# Substitutions in a minibinder against an Edaphobacter DinB family protein

The target is a DinB family protein from Edaphobacter.

Target sequence: MNPTLRRLEDEFSRSLRGLTAPQTQLHPHRNPARWNICQITQHLLLTYSSTTSAIEARMAKGTPTRSRATLSQLIAQLFVIRLGLLPSRREAPPAVTPSANPAHPHPDGDALISAFSTALATMEELLERAEGHFTSTPCLSHFALGPLNIAQWRRFHLVHGRHHIRQITAIRREYRL

Starting binder sequence: MRFFSRFFWSRRFRKRKRDFLRAVASADDPAPNGGVLRQLLGMPEEEQDAIVEKHLEEFKPEN

Predicted complex (target, then binder):
């Protein structure tokens, strides 16, 4: 696994370690309308699945995106890719919105870690193949950041993942876990 | 006291714009076609302000 995504995997695993199945259903105490730990994880899994599908489609076309980044997108790239800051007020697109009705039985922390590691490995396999084909050329557009190359996609997922890991650790802190 | 708030809002925005431009400058790479900061400052001021305001809103802390 690429070092960037290995860091993400390690940080996520640490954030979920030891949680029981009921504990993965906990919402932020001060804002129970926000996602619980399981929903945050599902959002991340959907995000990796979305990237995997998009890379597959781009590889089938065989050419990089023709899109060019707008100035606003270039500024967003600086903040996200270079500074590691994710905009917190942007809503998740429907394609990556977690289900409000959780599956039964509820997963524990180890089950979520396993699902996360599997999804990340599947995405990295595709990112590695795409990098071999496109090299450092921006090849796939992010809806908010514009065209990114594969290294920038890995960096985006690290920054995005860390944002949500902070949400998980904040929930754990509220419940003293 | 809403008309009073409009005066302070304008002054606060100018400070936040300065801080934003400083952050862009610190993160900007030398680019073949000029940096992101140069592109932004080359736009009419009204368009600069719209872009800055959009990004400041997106990066606001969540309540």
């Amino acid at each position: 696994m690429n070092p960037t995504l290995r860091r993400l995997e390690d940080e996520f695993s640490r954030s979920l370690r030891g949680l029981t199945a009921p504990q993965t259903q906990l919402h932020p105490h001060r804002n129970p309308a926000r996602w619980n730990i399981c929903q945050i994880t599902q959002h991340l899994l959907l995000t990796y699945s979305s990237t995997t599908s998009a890379i597959e489609a781009r590889m089938a076309k065989g050419t990089p995106t023709r899109s060019r980044a707008t100035l606003s997108q270039l500024i967003a790239q600086l903040f996200v890719i270079r500074l590691g800051l994710l905009p917190s007020r942007r809503e998740a697109p429907p394609a990556v919105t977690p289900s409000a009705n959780p599956a039964h039985p509820h997963p524990d922390g180890d089950a979520l870690i396993s699902a996360f590691s599997t999804a990340l490995a599947t995405m990295e396999e595709l990112l590695e193949r795409a990098e071999g084909h496109f090299t450092s050329t921006p090849c796939l557009s992010h809806f908010a950041l514009g065209p990114l190359n594969i290294a920038q996609w890995r960096r985006f997922h690290l920054v995005h993942g860390r944002h949500h890991i902070r949400q998980i650790t904040a929930i754990r802190r509220e419940y003293r876990l | 006291m809403r008309f009073f708030s409009r005066f302070f809002w304008s002054r606060r925005f100018r400070k936040r714009k300065r801080d934003f431009l400083r952050a862009v400058a610190s993160a900007d790479d030398p680019a073949p076609n000029g940096g992101v900061l140069r592109q932004l400052l080359g736009m009419p001021e009204e368009e600069q302000d719209a872009i800055v305001e959009k990004h400041l809103e997106e990066f606001k802390p969540e309540n």

Every structure and binding outcome described here is predicted computationally rather than measured.

## L40E

The starting binder is the first template. Its Leu40, in helix 3, lies against target Leu71 and is changed to glutamate. The mutant ranks far lower and is dropped. It cannot be placed reliably on the target, possibly because a carboxylate is costly to bury against a nonpolar side chain.

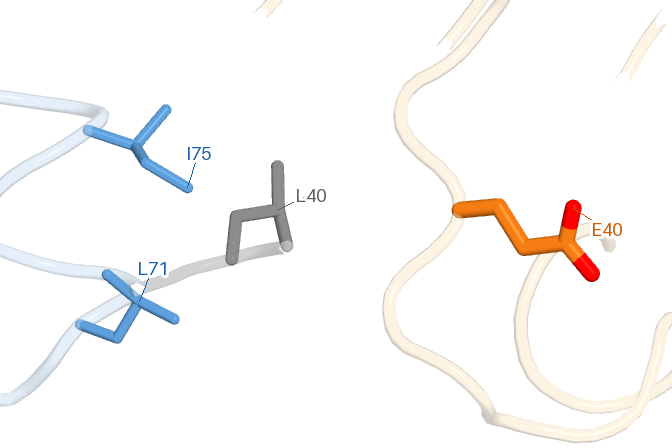
L40E laid onto the template's pose near target Leu71 and Ile75, with the old side chain gray, the new one orange and target residues blue. The close-ups each come from a single predicted structure, whose polar contacts are dashed; some don't hold up in repeat predictions, and the text doesn't count them.

## E58R

Arginine replaces binder Glu58 in helix 4, which forms a salt bridge with target Arg90 and a backbone hydrogen bond with target Ser88. Computed binding is essentially unchanged, and the template stays. The bridge disappears while the backbone bond survives, suggesting that the charge pair is dispensable.

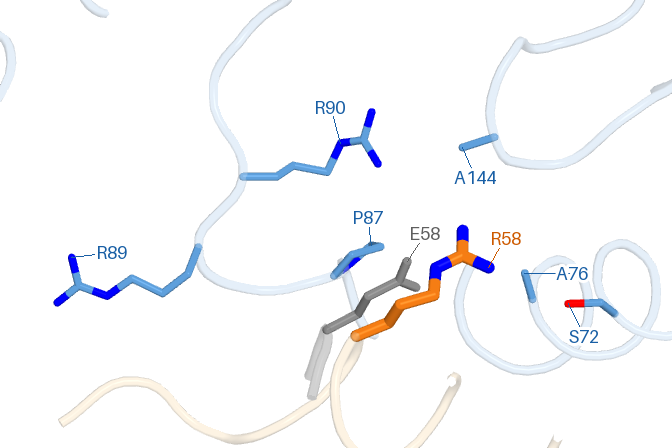
E58R with target residues including Pro87, Arg89 and Arg90.

## K54S

Binder Lys54, in helix 4, hydrogen-bonds to target Ser72 and sits near the like charge of target Arg90. Serine here is predicted to be harmless, though it is not adopted. It makes no stable target contact, and binder Asp29 loses its salt bridge to target Arg82. Relief of repulsion may offset these losses.

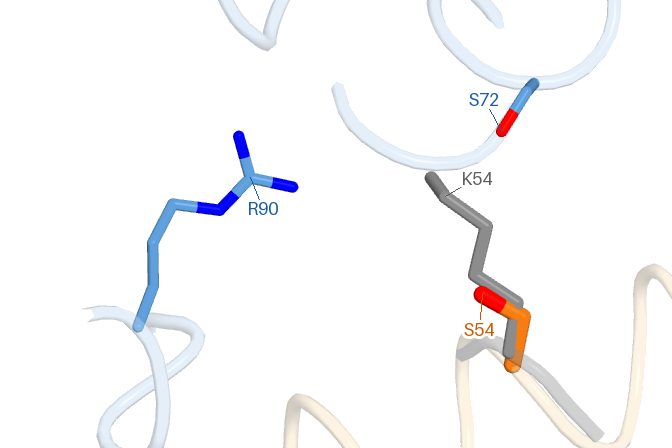
K54S beside target Ser72 and Arg90.

## F20H

In helix 2, binder Phe20 rests on target Ile75 and Phe79 and is exchanged for histidine. The mutant is predicted to bind much more weakly, so phenylalanine stays. No dependable bound arrangement emerges. The smaller, more polar imidazole is probably a poor match for this hydrophobic surface.

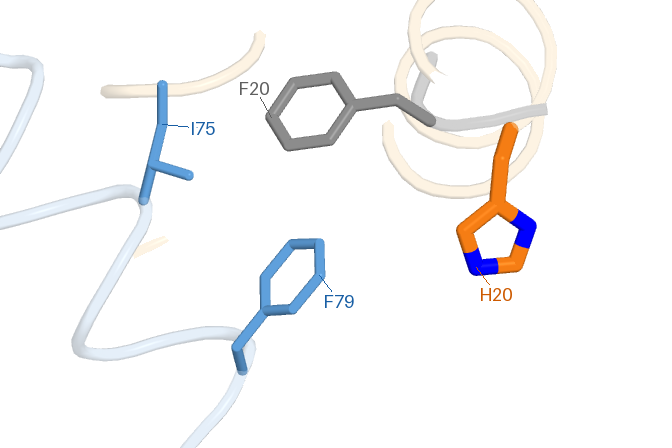
F20H superposed on the template's pose, with target Ile75 and Phe79.

## A23L

Binder Ala23, also in helix 2, only grazes target Phe79 and Leu83. With leucine in its place, the modelled interface improves, and this mutant becomes the template. Leu23 packs against both residues, its longer side chain apparently filling space that a methyl group leaves open.

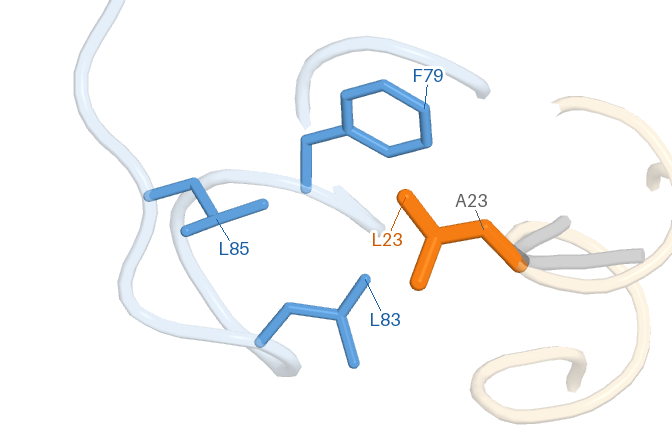
A23L with target Phe79, Leu83 and Leu85.

## I51K

Lysine is substituted for binder Ile51, a helix 4 residue touching target Leu71. Computed binding goes down, and the substitution is discarded. Lys51 still touches Leu71 and adds a hydrogen bond to target Ser72, but binder His55 loses its bond to the Ser72 backbone. That exchange, or a charge beside a nonpolar contact, may account for the decline.

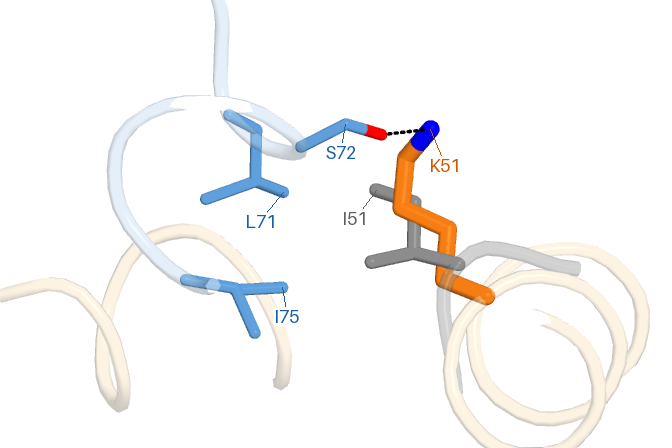
I51K near target Leu71, Ser72 and Ile75.

## M43L

Binder Met43 contacts target Leu71 from a loop and is changed to leucine. The mutant ranks higher and takes over as the template. Leu43 has the same partner, while binder Phe59 loses contact with target Val80, so the contacts do not explain the gain. A less flexible side chain may cost less to immobilize.

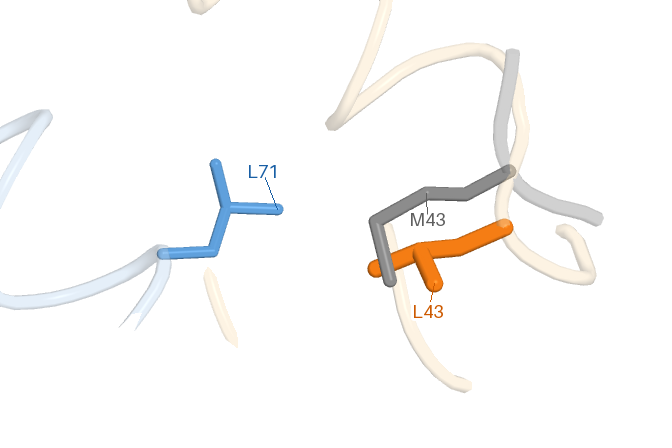
M43L next to target Leu71.

## Q39F

Phenylalanine replaces binder Gln39, which lies against target Leu71 from helix 3. The substitution is predicted to be harmful and is not kept. Phe39 retains the contact and binder Ile51 gains one with Leu71, while binder Glu62 loses a salt bridge to target Arg34. These shifts offer no clear cause.

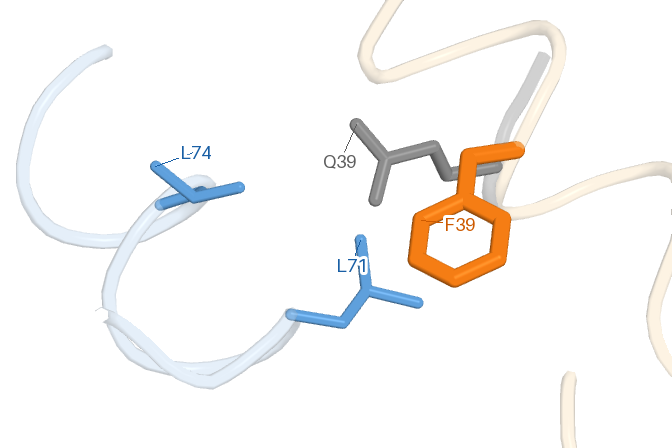
Q39F with target Leu71 and Leu74.

## G42S

Binder Gly42, in helix 3, has no persistent target contact and becomes serine. The mutant ranks level with the template, which is retained. Ser42 likewise has no steady partner, probably explaining the tolerance.

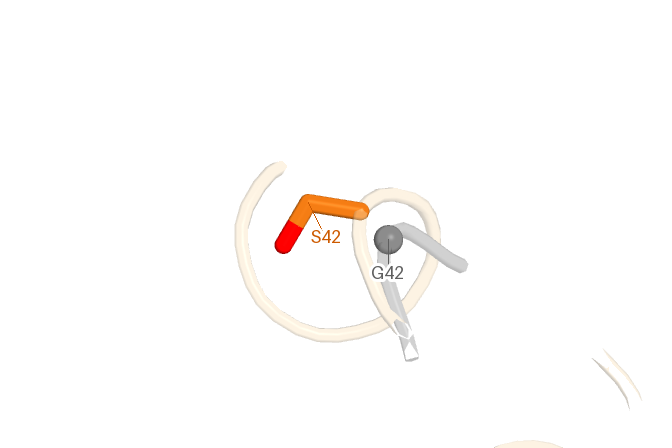
G42S, with no target residue near enough to draw.

## E62D

Binder loop residue Glu62 touches target Arg34 and Ser88 and forms a salt bridge with the arginine. Shortening it to aspartate leaves computed binding about where it was, and glutamate stays. Asp62 merely brushes target Ser88 and Arg89, so the bridge appears to contribute little.

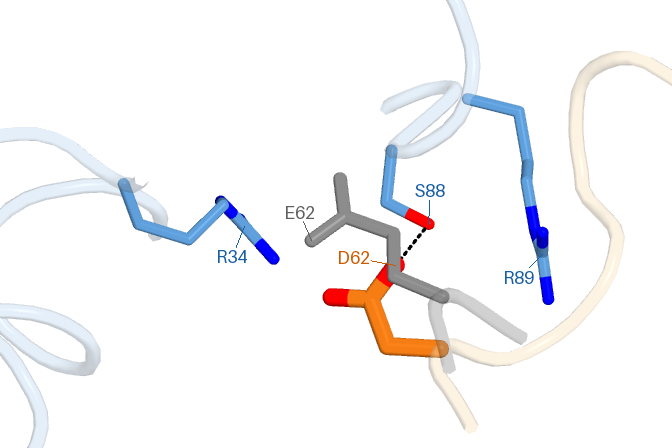
E62D near target Arg34, Ser88 and Arg89.

## K54L

Binder Lys54, still close to the positive charge of target Arg90, is now changed to leucine. The modelled interface deteriorates, and the mutant is set aside. Leu54 hardly reaches target Ser72, binder His55 loses a hydrogen bond to that serine, and binder Glu62 releases target Arg34 and Ser88. Since serine is tolerated at position 54, the likelier problem is a nonpolar group in polar surroundings, rather than the missing charge.

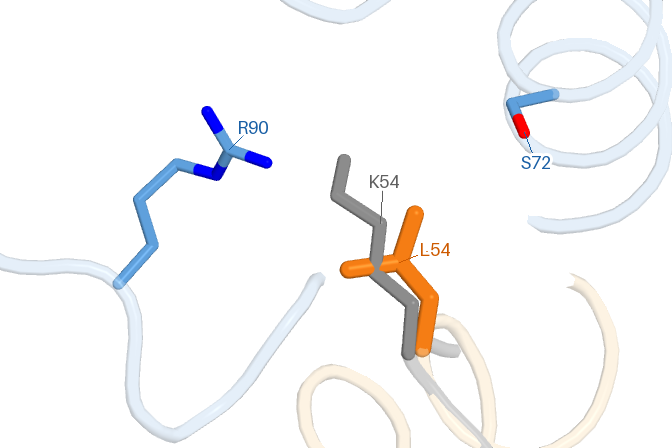
K54L beside target Ser72 and Arg90.

## K60F

Binder Lys60, in the terminal loop, makes backbone hydrogen bonds with target Ser88 and Arg89 and leans on the latter. With phenylalanine here, the mutant is predicted to bind much more tightly and becomes the template. Phe60 packs against target Phe79 and Leu85 instead, binder Pro61 settles onto Ser88 and Arg89, and binder Phe59 regains target Val80. Burying more hydrophobic surface plausibly outweighs the polar contacts given up.

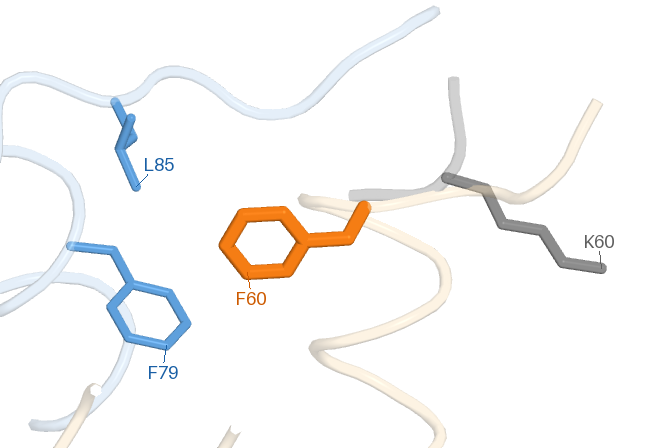
K60F with target Phe79 and Leu85, the previous binder laid onto the new pose.

## V24W

Binder Val24, which meets target Phe79 from helix 2, is replaced by tryptophan. Computed binding goes down sharply, and valine is retained. Trp24 contacts target Ile75 and Leu78 instead. Binder Leu40 and Leu43 both lose target Leu71, and binder Asp29 loses its bridge to target Arg82. The indole is probably too bulky and displaces other parts of the interface.

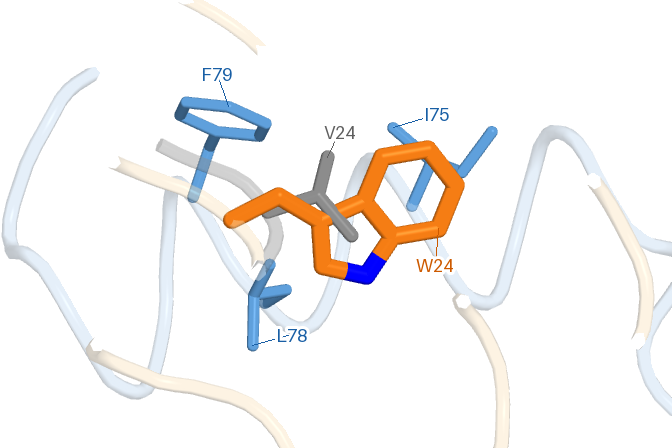
V24W among target Ile75, Leu78 and Phe79.

## D28E

Binder Asp28, a loop residue in marginal contact with target Leu78 and Arg82, is lengthened to glutamate. The ranking scarcely moves, and the template stands. Glu28 packs against Leu78, but a charged side chain presumably gains little from a nonpolar partner.

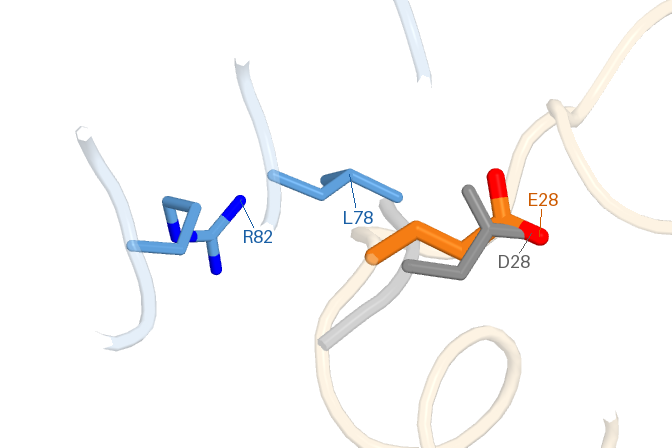
D28E near target Leu78 and Arg82.

## E58D

Aspartate replaces binder Glu58, which still has its backbone bond to target Ser88 and its bridge to target Arg90. The substitution is predicted to be harmless but is not carried forward. Asp58 preserves both interactions. Together with E58R, this suggests that the backbone matters more here than the side chain.

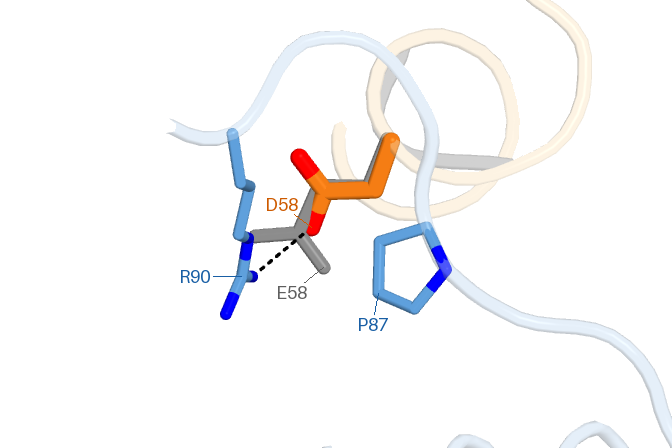
E58D with target Pro87 and Arg90.

## Q39W

Binder Gln39, still against target Leu71, is changed to tryptophan. The modelled interface holds steady, and glutamine remains. Trp39 spans target Thr70, Leu71 and Leu74. Its wider reach may offset whatever penalizes phenylalanine here, but neither ring improves on glutamine.

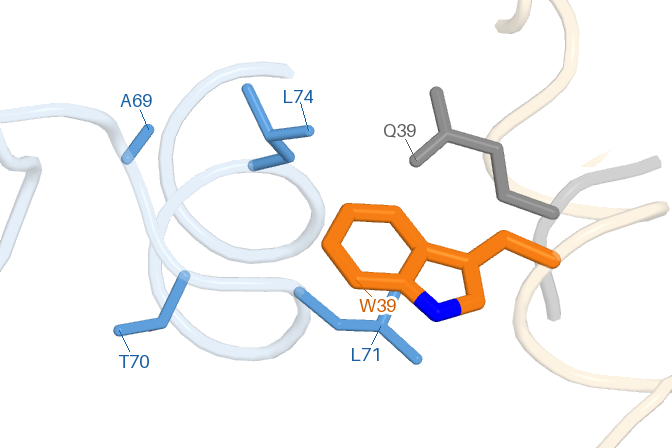
Q39W with target Ala69, Thr70, Leu71 and Leu74.

## A23L, M43L and K60F together

The best design carries these three substitutions and ranks far higher than the starting binder, with a confidently predicted interface.

Final binder sequence: MRFFSRFFWSRRFRKRKRDFLRLVASADDPAPNGGVLRQLLGLPEEEQDAIVEKHLEEFFPEN

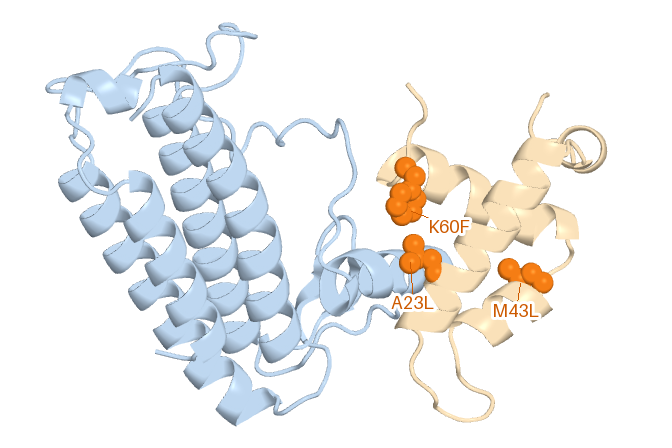
The final complex, with the target pale blue, the binder pale orange and the side chains changed by A23L, M43L and K60F as orange spheres.

The predictions favor nonpolar coverage of the target's hydrophobic stretch from Leu71 to Pro87. Binder Phe20, Leu23, Val24, Phe59 and Phe60 gather around target Phe79, with Leu23 extending to target Leu83 and Phe60 to target Leu85. Binder Leu40 and Leu43 cover target Leu71, while binder Val36 meets target Leu74, Ile75 and Leu78. Binder His55 and Glu58 add hydrogen bonds to the target backbone at Ser72 and Ser88, respectively, whereas the salt bridges from binder positions 58 and 62 appear optional.

Among the binder side chains tried, the predictions prefer phenylalanine at 20 and 60, leucine at 23, 40 and 43, and compact valine at 24. They disfavor charge at 40 or 51, histidine at 20, tryptophan at 24, phenylalanine at 39 and leucine at 54. Added hydrophobic bulk is expected to help only where it reaches nonpolar target surface without displacing its neighbors.